Interviewer: The target is a bacterial DUF1425 domain-containing protein. Where does the binder sit on it?

Designer: This helical, 65-residue minibinder lies across several strands and their neighbouring loops, including the target's C-terminal tail. All structures and binding effects here are computed, not measured.

Interviewer: The target sequence is: MARRWIMLMLTAVFLAACAGTAPNVLHVQAGPGGLSSKKEEINDRGLARRIAFGEVSIRPLDLGSSMEAQVVLQNTSSRDVVFEYRFIWYDAAGFELSTVTSWIPAGLSGKEARGFKSTAPGPNAVSFRCMVRNLRPLTDTGS

The starting binder is: QNQLDEQHPGFLKIVDKFKKRIRARMAAEGVSDDADIPKYAETDEEVYLMEMYEAFLEYRRQQQQ

The two are predicted to dock like this:
Amino acid sequence: MARRWIMLMLTAVFLAACAGTAPNVLHVQAGPGGLSSKKEEINDRGLARRIAFGEVSIRPLDLGSSMEAQVVLQNTSSRDVVFEYRFIWYDAAGFELSTVTSWIPAGLSGKEARGFKSTAPGPNAVSFRCMVRNLRPLTDTGS
Amino acid sequence: QNQLDEQHPGFLKIVDKFKKRIRARMAAEGVSDDADIPKYAETDEEVYLMEMYEAFLEYRRQQQQ
């Protein structure tokens, strides 16, 4: 009985470790007239301790036929960090509209906050996910 | 029109710090060709940043086409 329980515990730990680190995600709904709501999904607590999601700004483009979003990301640590980010845009039915799926390399110096921008791929976009992953603090950037 | 480089100056600033270190190492060995920079990345951080930089260049190329 105890040996089976220990094996199940070890199996559970192994499966959790193999899941890896999912990105941290800011879910944003853009209603008529701009930002209507936002919600954070934190899957990597170490990343969340170093990169905070900040202010979200949305502005119309092309007479309202598209929009541009900006999400501030803040490095709350004193070390320079590099990471990857991307935006995925969605229509009202939840269909993914973005055609660029590559993760984009990014960096923030110690304590730096910076706006990261994305343009909606078309007029049907009503929401997006700003995703951040694979944060690496750098040890030798203070020379 | 093309403002991708201006939108990512924080990443490029960090890469430039590492390039300067690698160039100094190259100069001590009599090498001055920037095309050789990836060959002289020695630390895990240097290797990782050079790989990230190549991925960034590929992303930029795709955005310009």

Each step mutates the current lead, the best binder so far. The first is p.Phe11Met/p.Glu45Thr/p.Phe56Tyr. Phe11, in helix 1, rests on target Pro105 and Ala106. In helix 3, Phe56 also meets that proline, while Glu45 touches target Leu138 and hydrogen-bonds to Thr139. Is this variant predicted to strengthen or weaken binding?

Designer: Predicted to weaken it. The binder shifts: Met11 meets target Val82 and Ala106, Thr45 bonds to the backbone of target Pro137, and Tyr56 has no stable partner. Losing the Pro105 and Thr139 contacts may be the cost, though no single mutation can be blamed.

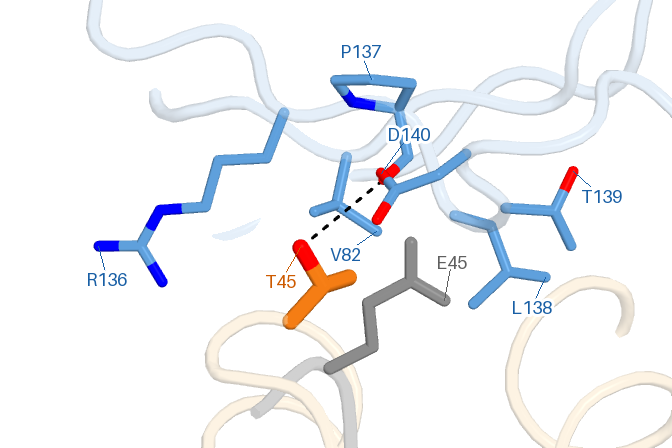
Position 45 in p.Glu45Thr, old side chain gray and new orange, with target residues including Pro137, Leu138 and Thr139 in blue. Each close-up shows one of several predicted models, with close polar atoms joined by dashes; the description keeps to bonds found in a majority of the models.

Interviewer: Binder Lys17, in helix 1, forms a salt bridge with target Asp80 and lies against Thr141. Does p.Lys17Leu bring stronger predicted binding than the current lead's?

Designer: No, predicted binding weakens. Leucine only grazes Thr141 and cannot pair with a carboxylate, so the missing salt bridge is a likely cause.

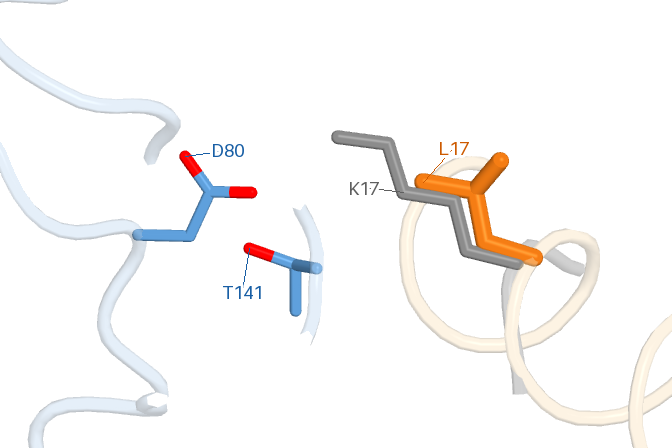
The p.Lys17Leu mutation beside target Asp80 and Thr141.

Interviewer: One turn away, binder Lys13 just brushes target Ser109. Is p.Lys13Ile expected to bind worse?

Designer: No, about equally in the prediction. Isoleucine makes only a glancing contact with target Arg114, suggesting that this position is peripheral. The starting design remains the current lead.

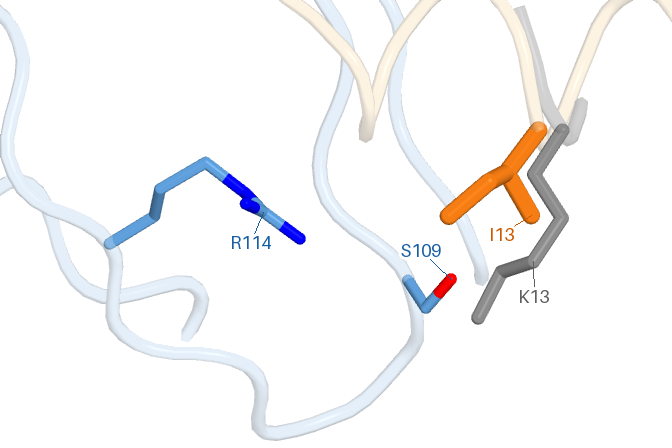
The p.Lys13Ile mutation with target Ser109 and Arg114.

Interviewer: Help me understand how p.Lys13Leu/p.Tyr48Glu/p.Met52Val affects recognition. In helix 3, Tyr48 lies against target Val82 and Arg136, and Met52 against Val82 and Pro105.

Designer: Predicted recognition suffers, and the binder moves. Leu13 skims target Ser109 as lysine does, Glu48 has no lasting contact, and Val52 meets target Leu135. Shorter side chains, one of them charged, probably cover the hydrophobic patch around Val82 poorly, but their effects are not separated.

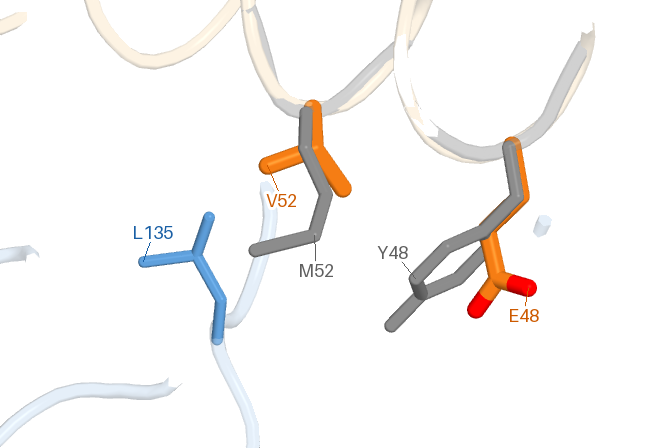
The p.Tyr48Glu/p.Met52Val mutations with target Leu135, the old binder laid onto the new pose.

Interviewer: Binder Ala55, in helix 3, has no regular contact with the target. What would you expect p.Ala55Arg to do to binding strength, if anything?

Designer: I would expect it to strengthen binding. Arg55 forms a salt bridge with Glu84 on a target strand. Arginine's length and positive charge apparently engage a partner that alanine cannot reach. This variant becomes the current lead.

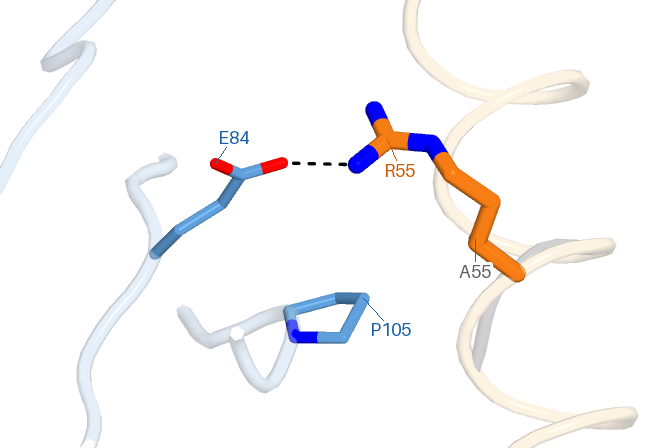
The p.Ala55Arg mutation with target Glu84 and Pro105, the old binder laid onto the new pose.

Interviewer: Next is p.Arg21Lys/p.Leu49Val/p.Glu51His. Arg21, in helix 1, pairs with target Asp140. In helix 3, Leu49 grazes target Val82, and Glu51 has no steady partner. Is binding predicted to strengthen or weaken?

Designer: Predicted to strengthen, and all three mutations carry forward. Lys21 keeps the salt bridge, Val49 settles against target Leu138, and His51 stays unengaged. Binder Phe11 also gains a backbone hydrogen bond with target Gly107, and binder Arg55 leans on target Pro105. The helices may sit more snugly, but the credit belongs to the set.

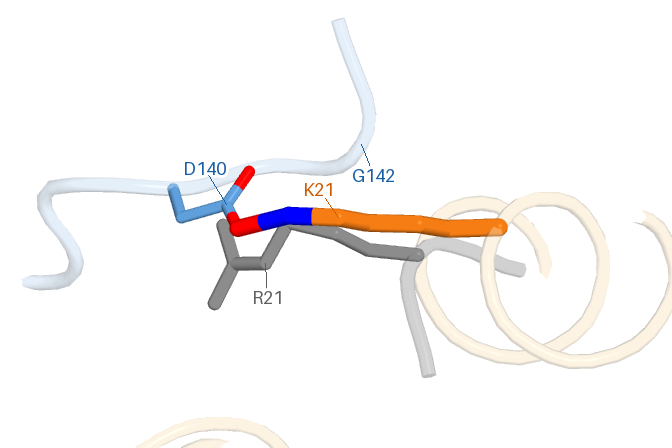
The p.Arg21Lys mutation near target Asp140 and Gly142.

Interviewer: Binder Asp44, in helix 3, scarcely reaches target Arg136. Does p.Asp44Glu give stronger predicted binding?

Designer: No, predicted binding matches the current lead's, so Asp44 stays. The longer glutamate does lie against Arg136 and form a salt bridge. Perhaps the attraction only repays the cost of shedding water and ordering flexible side chains.

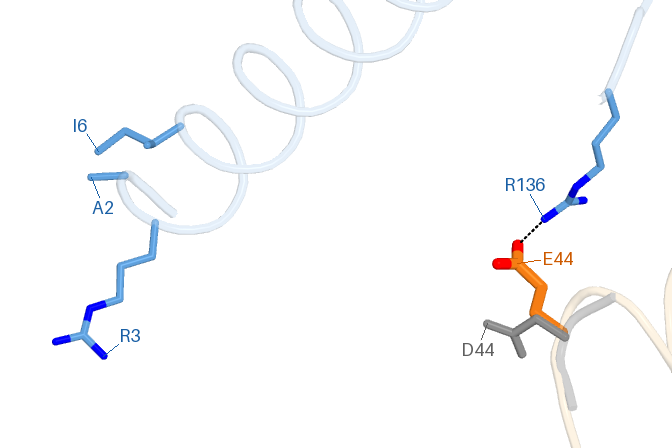
The p.Asp44Glu mutation with target Ala2, Arg3, Ile6 and Arg136.

Interviewer: Consider p.Gly10His/p.Lys21Gly/p.Arg55Asn. Gly10, in helix 1, lightly touches target Gly107, Ser109, Glu112 and Arg114, while Lys21 and Arg55 pair with target Asp140 and Glu84. Is this variant expected to bind worse?

Designer: Yes, far worse in the prediction. His10 gains hydrogen bonds to Glu112 and Arg114, but both salt bridges vanish: Gly21 has no stable contact, and Asn55 merely brushes target Pro105. Those losses plausibly outweigh the gain, and glycine may also loosen the helix.

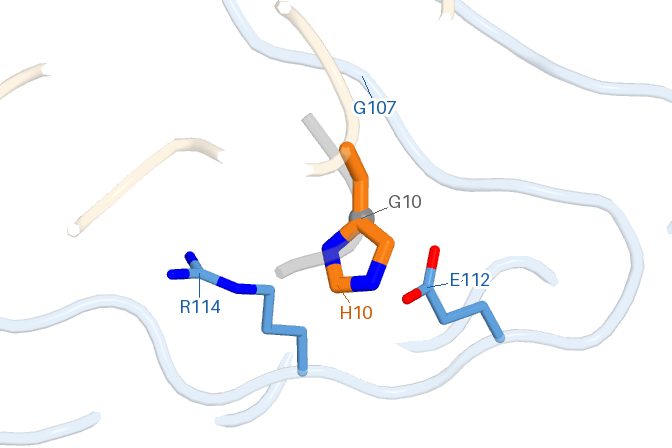
The p.Gly10His mutation with target Gly107, Glu112 and Arg114.

Interviewer: Binder Phe11 now covers target Val82 and Pro105 through Gly107. Binder Lys17 pairs with target Asp80, and binder Tyr48 meets target Val82 and Arg136. What would you expect from p.Phe11Tyr/p.Lys17Tyr/p.Tyr48Leu?

Designer: Much weaker predicted binding. The variant cannot be placed reliably, so its contacts are unknown. It adds a hydroxyl at a largely nonpolar patch, removes a positive charge and gives up the ring at position 48, any of which might hurt.

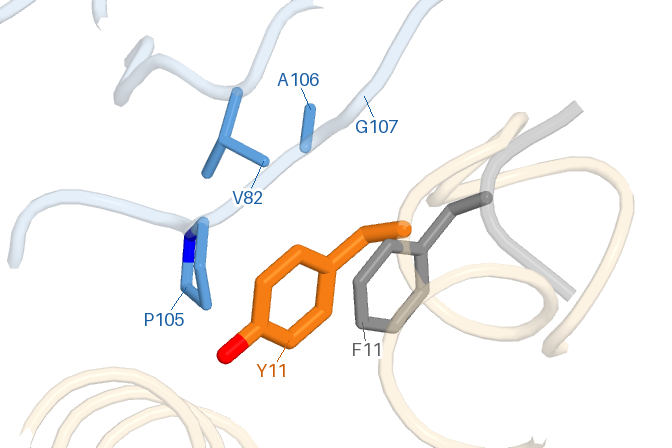
The p.Phe11Tyr mutation with target Val82, Pro105, Ala106 and Gly107.

Interviewer: Binder Phe18, in helix 1, rests on Leu138, Asp140 and Thr141 in the target's tail. Is p.Phe18Val predicted to strengthen or weaken binding?

Designer: Neither; predicted binding stays about the same, and Phe18 is retained. Valine only skims Thr141, while binder Lys21 gains a hydrogen bond to the Asp140 backbone. That may compensate, or the ring may contribute less than its contacts suggest.

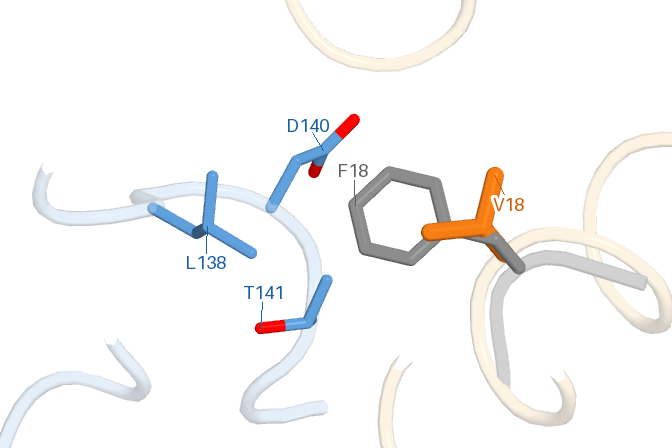
The p.Phe18Val mutation beside target Leu138, Asp140 and Thr141.

Interviewer: Take p.Phe11Asn/p.Lys13Leu/p.Arg55Tyr. It replaces the ring over target Val82 and Ala106, the lysine near Ser109, and the arginine paired with Glu84. Does stronger predicted binding result?

Designer: No, predicted binding weakens greatly, and no dependable bound arrangement emerges. Since position 13 tolerates isoleucine, I suspect the other two mutations. Asparagine is small and polar for that hydrophobic patch, and tyrosine offers Glu84 no positive charge.

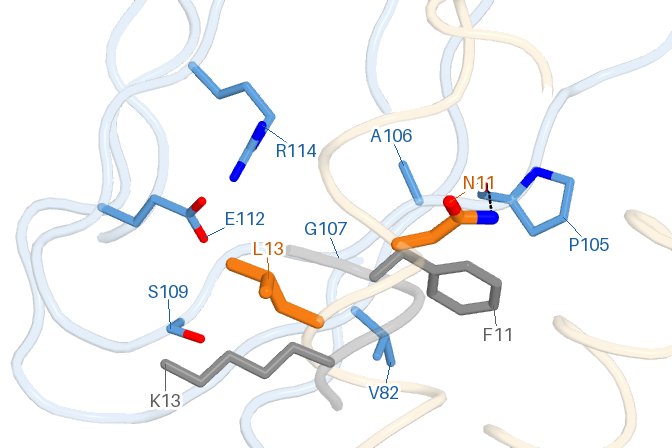
The p.Phe11Asn/p.Lys13Leu mutations with target residues including Val82, Pro105, Ala106 and Ser109.

Interviewer: Binder Ile14, in helix 1, nestles among target Asp80, Val82, Gly107 and Leu108. Binder Arg55 and Phe56 both touch target Pro105, with the arginine also holding Glu84. Is p.Ile14Leu/p.Arg55Phe/p.Phe56Gly expected to bind worse?

Designer: Yes, it is predicted to bind far worse, with a placement too uncertain for reading contacts. Leucine branches differently from isoleucine, Phe55 cannot form a salt bridge, and Gly56 removes a ring while making the helix more flexible. Each could contribute.

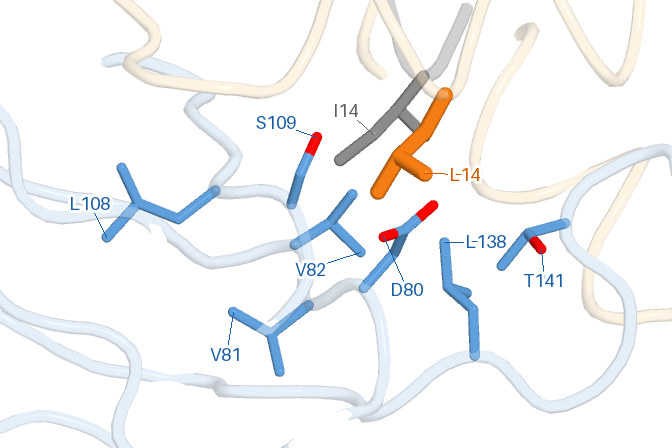
The p.Ile14Leu mutation near target Asp80, Val82 and Leu108, the variant laid onto the earlier design's pose.

Interviewer: I wonder how p.Gly10Trp/p.Lys21His/p.Glu45Tyr affects recognition. Gly10 sits near target Glu112 and Arg114, Lys21 pairs with target Asp140, and Glu45 hydrogen-bonds to target Thr139 and the tail's backbone.

Designer: Predicted recognition suffers badly, and there is no trustworthy pose to explain it. Tryptophan may crowd the surface, mostly neutral histidine is a poorer partner for aspartate, and tyrosine is unlikely to reproduce a carboxylate's hydrogen bonds.

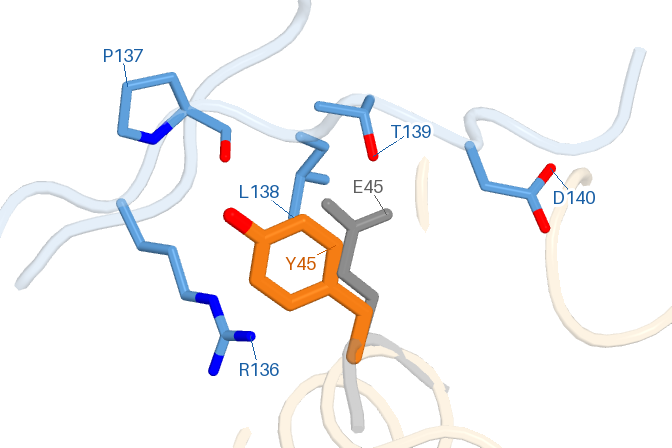
The p.Glu45Tyr mutation with target Arg136 through Asp140, the variant laid onto the earlier design's pose.

Interviewer: Binder Gln63, late in helix 3, makes faint contact with target Val100. What would you expect p.Gln63Arg to do, if anything?

Designer: Probably nothing; predicted binding is similar, and Gln63 stays. Arginine finds no regular partner, as might be expected at the interface's edge. The backbone bond between binder Phe11 and target Gly107 drops out, suggesting that it is not essential.

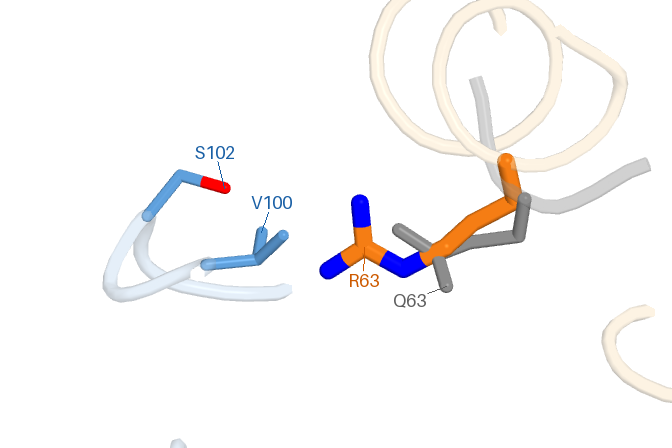
The p.Gln63Arg mutation near target Val100 and Ser102.

Interviewer: Back at binder Asp44, just within reach of target Arg136, is p.Asp44Gln predicted to strengthen or weaken binding?

Designer: Neither; predicted binding holds level, and the current lead stands. Glutamine makes no lasting target contact. Aspartate, glutamate and glutamine all fare alike, so a negative charge here seems to matter little.

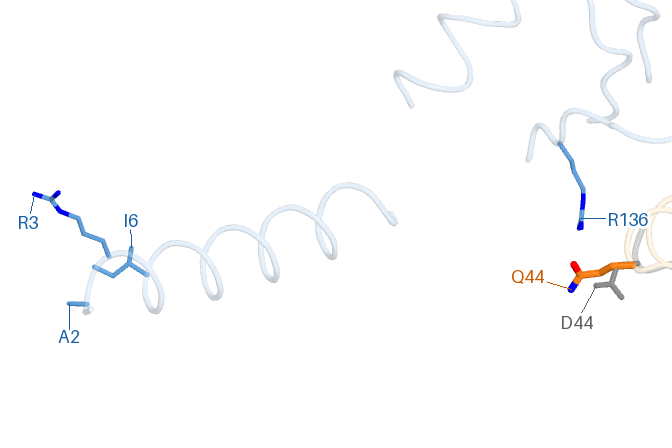
The p.Asp44Gln mutation with target Ala2, Arg3, Ile6 and Arg136.

Interviewer: Binder Pro9, in helix 1, presses against target Arg114. Does p.Pro9Ala bring stronger predicted binding?

Designer: Yes, stronger binding is predicted, and this becomes the current lead. Alanine hardly touches Arg114, but its neighbours engage. The backbone of binder Glu6 hydrogen-bonds to that arginine, and binder Gln7 bonds to target Tyr85 and the backbone of target Lys117. Proline lacks the amide hydrogen that a regular helix uses, so alanine may let this stretch settle against the strands.

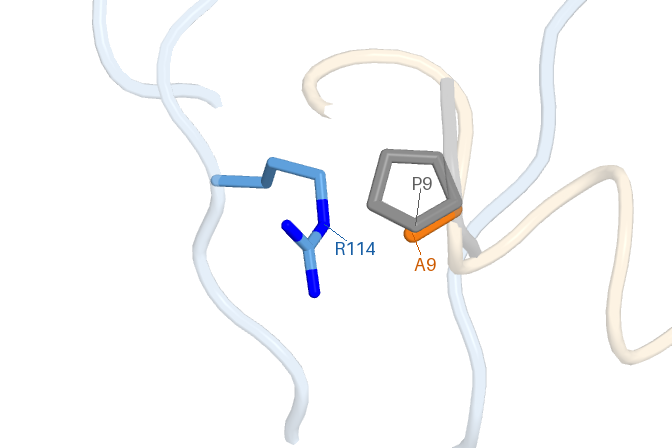
The p.Pro9Ala mutation beside target Arg114.

Interviewer: Binder Tyr59, in helix 3, lies on target Ile104. Is p.Tyr59Phe expected to bind worse?

Designer: No, about equally by prediction, so Tyr59 remains. Phenylalanine keeps the Ile104 contact, which suggests that the ring suffices without its hydroxyl. Binder His8 loses its hydrogen bond to target Tyr85 at no evident cost.

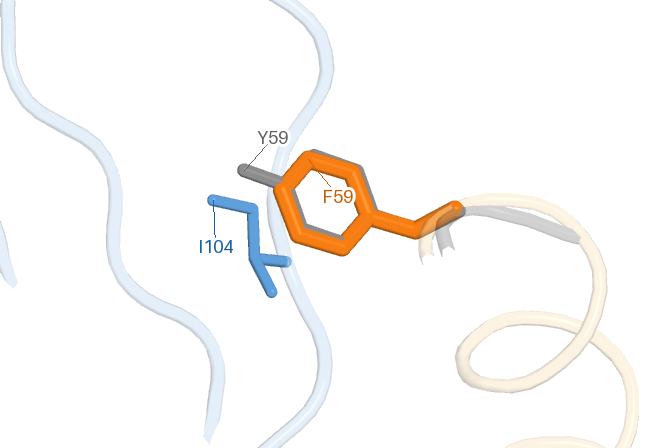
The p.Tyr59Phe mutation beside target Ile104.

Interviewer: Help me understand the effect of p.Glu6Gln/p.Ile14Gln/p.Lys21Arg on recognition. Glu6 bonds through its backbone to target Arg114, Ile14 sits among target Asp80, Val82, Gly107 and Leu108, and Lys21 pairs with target Asp140.

Designer: Predicted recognition suffers severely. Gln6 keeps the backbone bond, but Gln14 leaves its niche for target Leu138, and Arg21 trades the salt bridge for a hydrogen bond to the backbone of target Thr141. Arginine pairs with Asp140 in the starting design, so I lean toward the polar residue at position 14 as the cause, though it is not isolated.

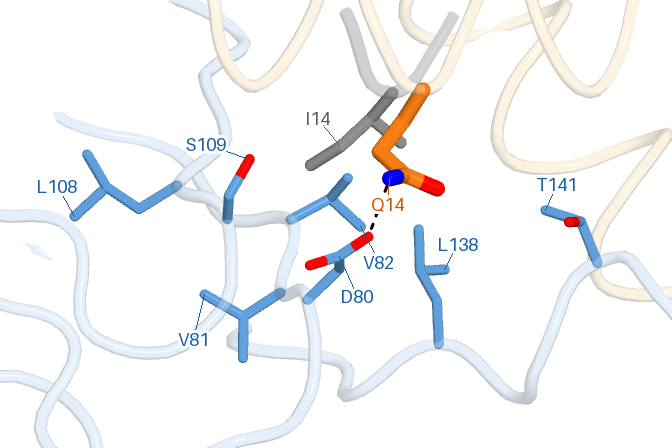
The p.Ile14Gln mutation with target residues including Asp80, Val82, Leu108 and Leu138.

Interviewer: Which design ranks best overall?

Designer: The one carrying p.Pro9Ala/p.Arg21Lys/p.Leu49Val/p.Glu51His/p.Ala55Arg. Its predicted binding is far better than the starting design's, and its interface is modelled with confidence.

Its sequence is: QNQLDEQHAGFLKIVDKFKKKIRARMAAEGVSDDADIPKYAETDEEVYVMHMYERFLEYRRQQQQ

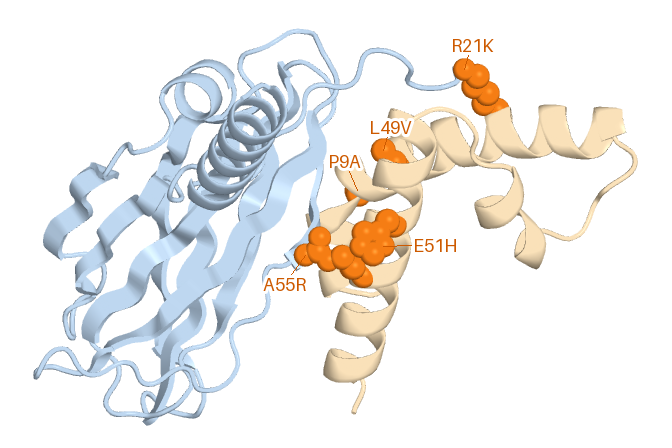
The whole final complex, target pale blue and binder pale orange, with side chains that differ from the start as orange spheres.

Interviewer: What does this target want from a binder?

Designer: The predictions favor a hydrophobic centre, with binder Phe11, Ile14, Tyr48 and Met52 around target Val82, and binder Phe56 and Tyr59 over target Pro105 and Ile104. Around it, they favor positive side chains at binder positions 17, 21 and 55, facing target Asp80, Asp140 and Glu84 respectively. Binder Glu45 supplies hydrogen bonds to the target's tail, with binder Val49 packed alongside, and alanine is preferred to proline at position 9.

The clearest evidence concerns binder positions 9, 17 and 55, where single mutations change the outcome; support for the centre comes from combined mutations. Positions 13, 18, 44, 59 and 63 tolerate the single replacements tried. The predictions argue against shrinking the central side chains or making them polar, removing the partners of those three target acids, and giving up the hydrogen bonds to the tail.